Side-chain changes in a minibinder against an SMI1/KNR4 family protein

The starting design is a 63-residue minibinder that rests strands and a helix against an SMI1/KNR4 family protein from Planctomycetaceae.

Target: MELDDIYEELLVLVSDYGAQVDTPIESEHFFEALIKEFDGTQSEFLLFVQDNLPNWYRSVPENGPNWIQDAEWQFHDGKPMLFLGEIKVPKSAGVFHDDAAVFIFLSESGISKSVIQVA

Starting binder: GKLEVEVEKKGIKLKIILILEEDGKAKIYVYVYTLEKLKYVQKLVFEAESEEKALEFINSVKQ

Predicted structure:
Amino acid sequence: MELDDIYEELLVLVSDYGAQVDTPIESEHFFEALIKEFDGTQSEFLLFVQDNLPNWYRSVPENGPNWIQDAEWQFHDGKPMLFLGEIKVPKSAGVFHDDAAVFIFLSESGISKSVIQVA
Amino acid sequence: GKLEVEVEKKGIKLKIILILEEDGKAKIYVYVYTLEKLKYVQKLVFEAESEEKALEFINSVKQ
């Protein structure tokens, strides 16, 4: 079983958690590693993923990130980071050329990352 | 002029410092902390075209 064989089904599952299959590249590597180690059928793998997504893509805000563009869940050390929160930046503030948001992620080791999306 | 504002969101606490610059623009420093233990996470820096615009940013974040 290869990532390409299940891409569309996997995309449906992860999109409910505000994630992508191959963006960033660390997401692609994460799922490829899971597939390599999984012993079972394609359907069993998809159920395994569905059951574990809440444990992998953890979010302090209950609803997760409200992405303006395509989802960009951040990774550190090969694992999804904790989504800590987001800051809305309105166009009227004159900081960005359109409405924007900053999405803040934190690893278990205390490394932080942020993603900026502009509408 | 210097203005400090604290805002609590789900999961984070923000300390926002607004500094007016001589050219009429405003620097907006946003210090991000975890809500529970107030552990420092990161600093974000934005620039607004005026104090009025910077206040709109702060008001928006409070909502």

The binder's strands cover target L84, I87, V102 and I104, and its fourth strand hydrogen-bonds to target S112 and S114. Its helix lies along target V89, P90, S92 and A93. Every structure and outcome here is computed, not measured. Each mutant is made from, and compared with, the best design so far, called the working design.

1. Q: How does predicted binding respond to L14F with F57Q? A: It is greatly impaired, with no reliable pose. Binder L14, on the second strand, packs against target I87, and F57, on the helix, against target V89. Crowding the first contact or making the second polar could be responsible.

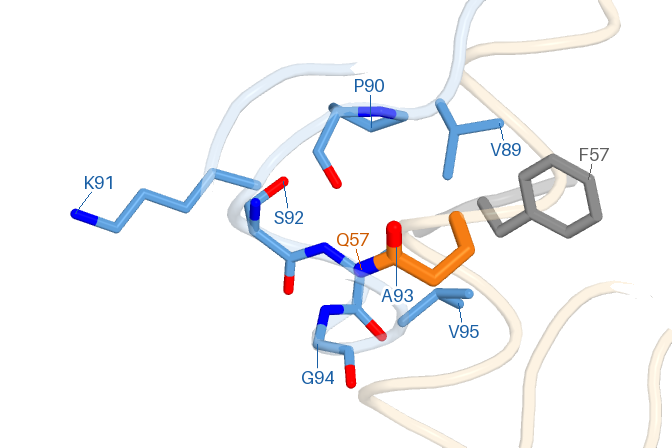
F57Q overlaid on the earlier pose near target V89 and A93, with the old side chain gray, the new one orange and target residues blue. The close-ups each come from a single predicted structure, whose polar contacts are dashed; the description keeps to bonds found in a majority of the models.

2. Q: Would the S60W mutant be predicted to bind more weakly or more strongly? A: Much more weakly, and its placement is uncertain. The small helix serine sits against target P90, where a broad, rigid indole may not fit.

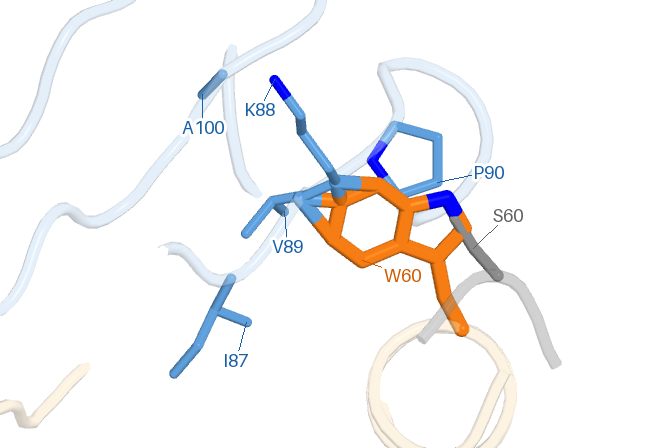
S60W beside target K88, V89 and P90.

3. Q: Could T34D give the binder a tighter hold? A: No, a far looser one is predicted, with no dependable pose. This third-strand threonine grazes target L84 and L106, and a charge is probably costly beside those leucines.

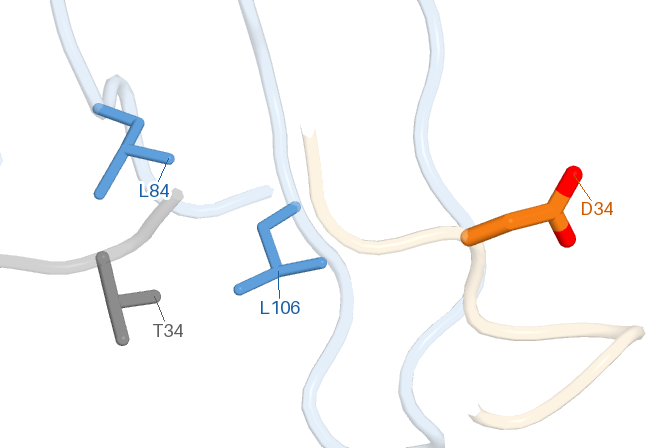
T34D overlaid on the earlier pose near target L84 and L106.

4. Q: Does modelled binding survive E47D with F57R intact? A: No, it weakens sharply and no clear pose emerges. Binder E47, on the fourth strand, only brushes target G94 and V95. The likelier cause is a charged arginine replacing the ring against target V89, though neither change is tested alone.

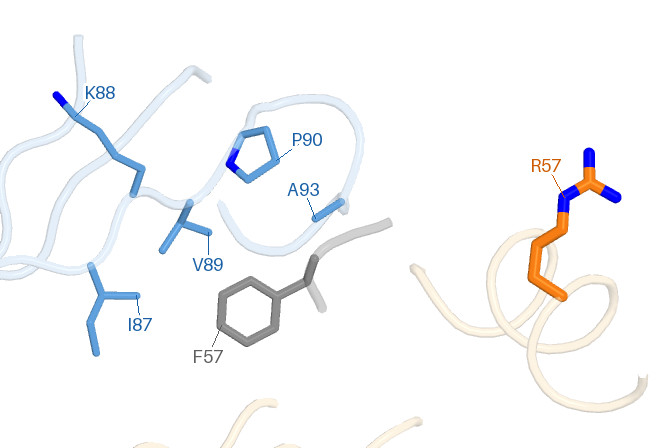
F57R overlaid on the earlier pose near target I87, V89 and A93.

5. Q: True or false: with L14P, the binder no longer binds as well. A: True, it is predicted to bind far less well, with no settled pose. Proline gives up the leucine's reach toward target I87 and lacks a backbone NH, so it may also disrupt the strand.

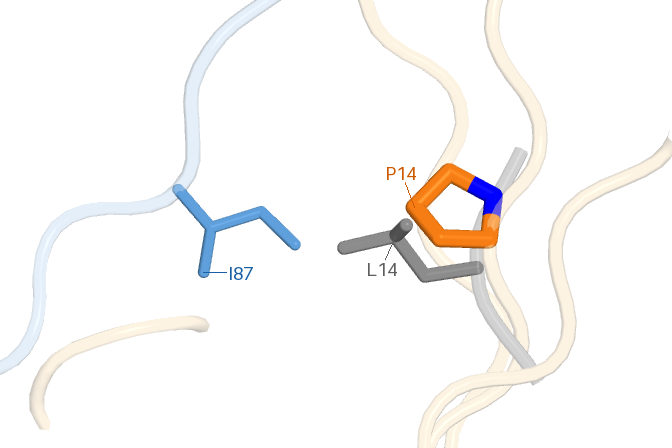
L14P overlaid on the earlier pose near target I87.

6. Q: What is the predicted effect of I12L with L44F? A: Positive. On the second strand, binder L12 keeps the contact with target L84 and adds G85. On the fourth, L44 meets only target V102, whereas F44 spans I87, V102, I104 and S114. The ring plausibly fills this largely hydrophobic patch better, though the credit cannot be divided. Both changes enter the working design.

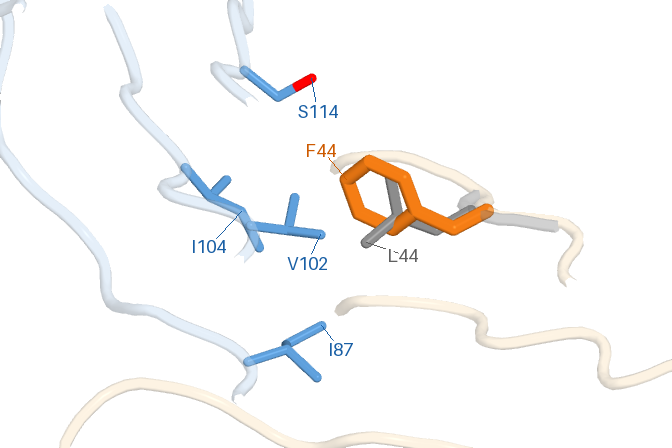
L44F among target I87, V102, I104 and S114.

7. Q: How does predicted binding respond to Q42H with F46Q? A: It is severely impaired. On the fourth strand, H42 keeps the glutamine's hydrogen bond to target S114 and adds one to S112. Q46 still meets target V95 and F96 but loses V102, while binder V32 and F44 both lose target I104. New contacts, including some along the helix, apparently cannot offset poorer hydrophobic packing.

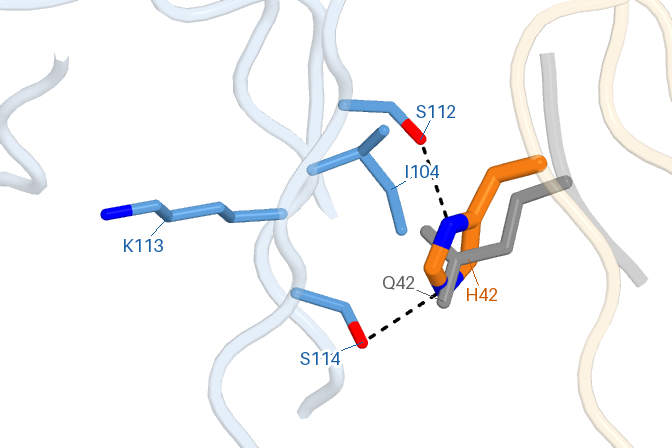
Q42H near target I104, S112 and S114.

8. Q: Would the F57I mutant be predicted to bind more weakly or more strongly? A: Far more weakly. The phenylalanine now bridges target I87 and V89. Isoleucine keeps V89 and gains A93 but misses I87, which binder L14 also loses. Greasiness alone seems insufficient here; the ring's reach and shape probably matter.

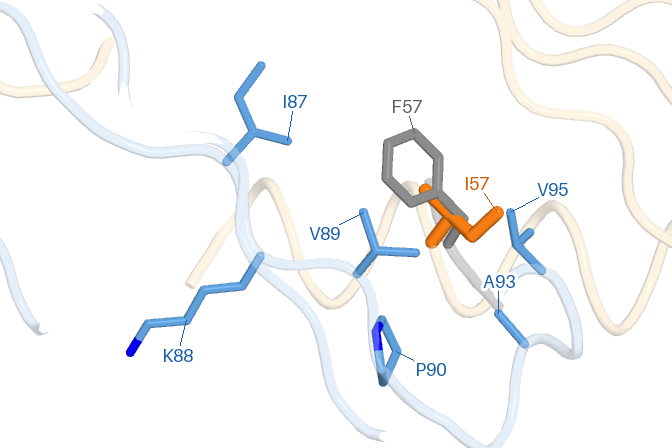
F57I near target I87, V89 and A93.

9. Q: Could E21F tighten the hold? A: No, the computed hold is looser. Neither side chain at this second-strand position touches the target consistently. Binder F46 loses target V102 and F57 loses target I87, but the contacts do not show why.

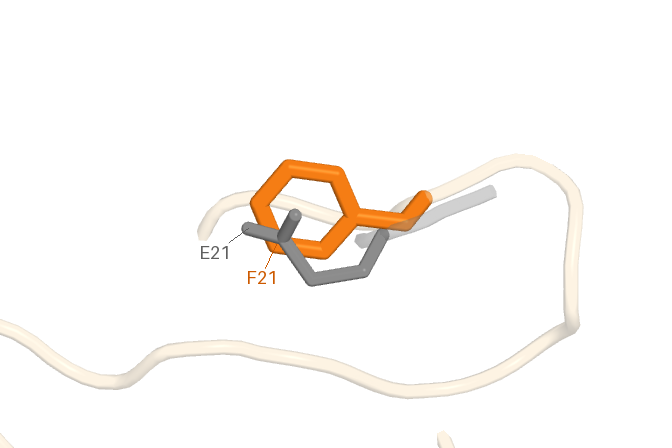
E21F, with no target residue close enough to draw.

10. Q: Does modelled binding survive S60K intact? A: Yes, essentially unchanged. Lysine keeps the contact with target P90 and adds K88, while binder F46 loses target V102. A flexible chain can presumably bend aside where tryptophan cannot. The working design keeps serine.

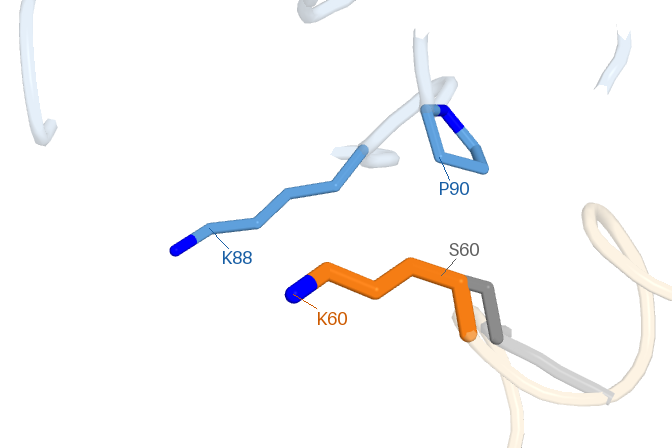
S60K beside target K88 and P90.

11. Q: True or false: with F44L and F46R, the binder no longer binds as well. A: True, predicted binding is much poorer and the pose is unresolved. Restoring leucine removes the ring spanning target I87, V102 and I104, while arginine brings charge to a site lined by target V95, F96 and V102. Either could contribute.

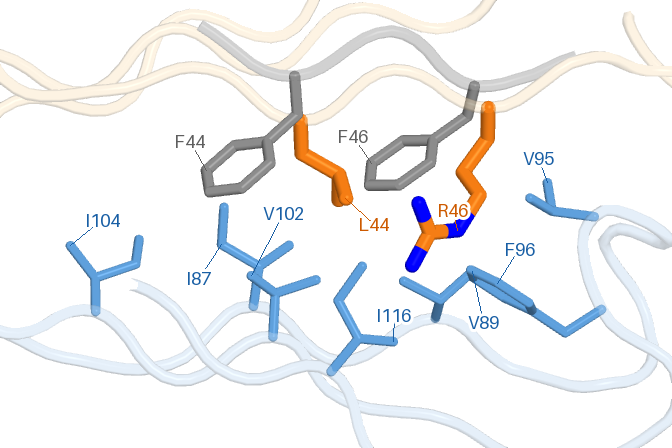
F44L and F46R overlaid on the earlier pose near target I87, V95, F96, V102 and I104.

12. Q: What is the predicted effect of E56I? A: Positive. The helix glutamate rests against target S92, and isoleucine covers both S92 and A93. A nonpolar side chain seems to suit these small residues better than a carboxylate. The working design takes this change.

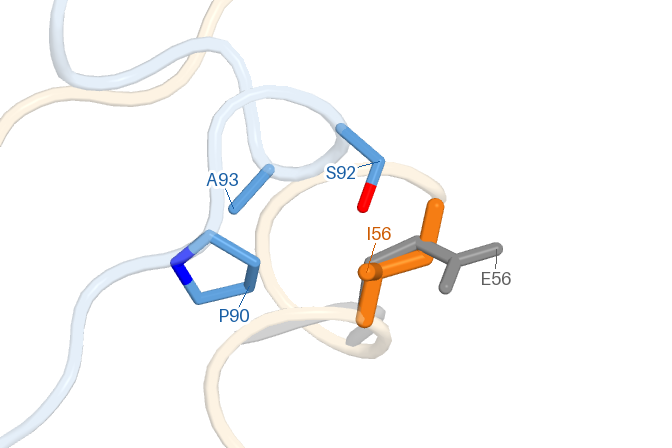
E56I beside target P90, S92 and A93.

13. Q: How does predicted binding respond to K39R with A48F? A: It improves. In a binder loop, K39 has no lasting contact and R39 merely skims target S109 and G110. On the fourth strand, F48 packs against target A93 and V95, which alanine hardly reaches. Binder F46 shifts from target V95, F96 and V102 to V89, and K53 gains a hydrogen bond to the target S92 backbone. The new ring is the likelier contributor, but is not tested alone. Both changes are kept.

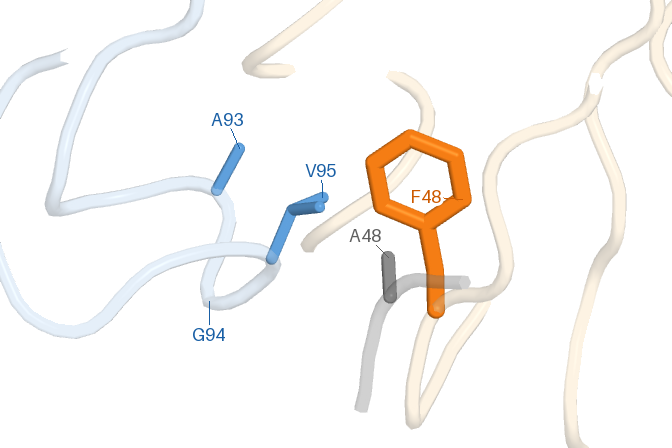
A48F beside target A93, G94 and V95.

14. Q: Would the K2R mutant be predicted to bind more weakly or more strongly? A: Probably neither. Both residues are positively charged, and neither makes steady contact from this binder loop. The change is not kept.

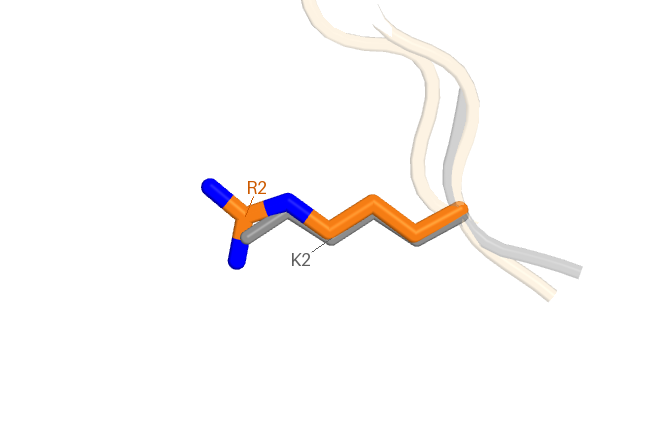
K2R, with no target residue within drawing range.

15. Q: Could V32T with K53Q tighten the hold? A: No, the modelled hold stays similar. On the third strand, V32 packs against target I104, which threonine only grazes. On the helix, Q53 keeps target A93 but drops the hydrogen bond to S92. Binder L14 loses target I87, though new contacts from binder K10 to target P61 and Q42 to target S112 may compensate. Neither change is kept.

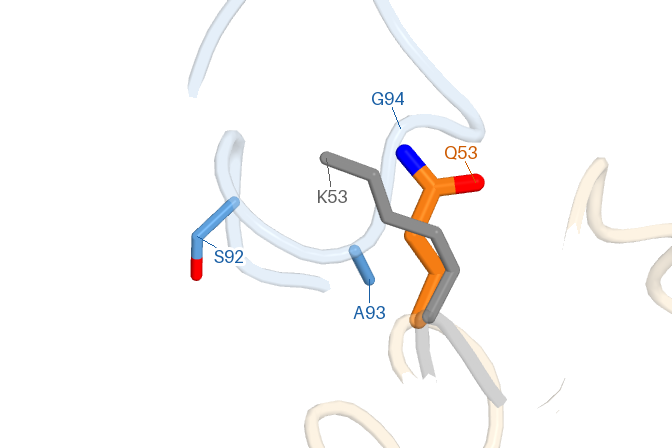
K53Q near target S92, A93 and G94.

16. Q: Does modelled binding survive L12Q with K53A intact? A: No, it weakens. Binder Q12 still meets target L84 and G85 and adds a hydrogen bond to the E86 backbone. A53 keeps target A93 but loses the bond to S92. The previous mutant tolerates losing that bond, so a polar group beside L84, or the shorter side chain at 53, may be the cost.

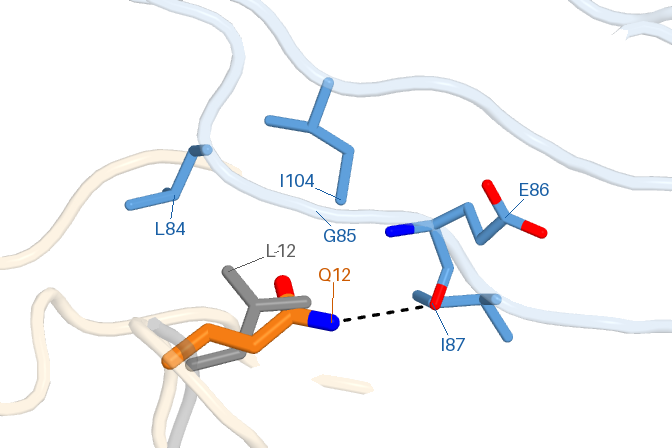
L12Q near target L84, G85 and E86.

The best design overall is mutant 13, carrying I12L, K39R, L44F, A48F and E56I. Its interface is confidently modelled, and it is predicted to bind far better than the start.

Final binder: GKLEVEVEKKGLKLKIILILEEDGKAKIYVYVYTLEKLRYVQKFVFEFESEEKALIFINSVKQ

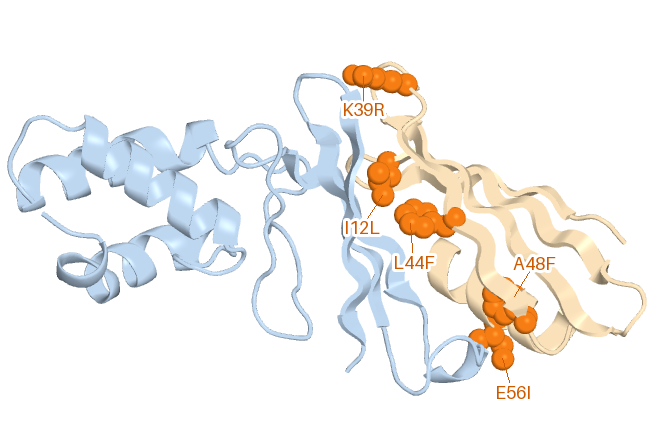
The final complex, with the target pale blue, the binder pale orange and side chains that differ from the start as orange spheres.

Against this target, the predictions favor broad hydrophobic coverage. They favor phenylalanine at binder 44, over target I87, V102 and I104, and at 57, bridging target I87 and V89. The favored design also has rings at 46 and 48 against target V89, A93 and V95, leucines at 12 and 14 on target L84 and I87, and isoleucine at 56 over target S92 and A93. Hydrogen bonds from the binder's V41 backbone and Q42 side chain to target S112 and S114 accompany this packing, while the one from K53 appears dispensable.

The predictions disfavor aspartate at binder 34, proline at 14, tryptophan at 60, isoleucine at 57 and phenylalanine at 21, away from the interface. Polar or charged replacements at 12, 46 and 57 also fare poorly, although each is tested only alongside another change.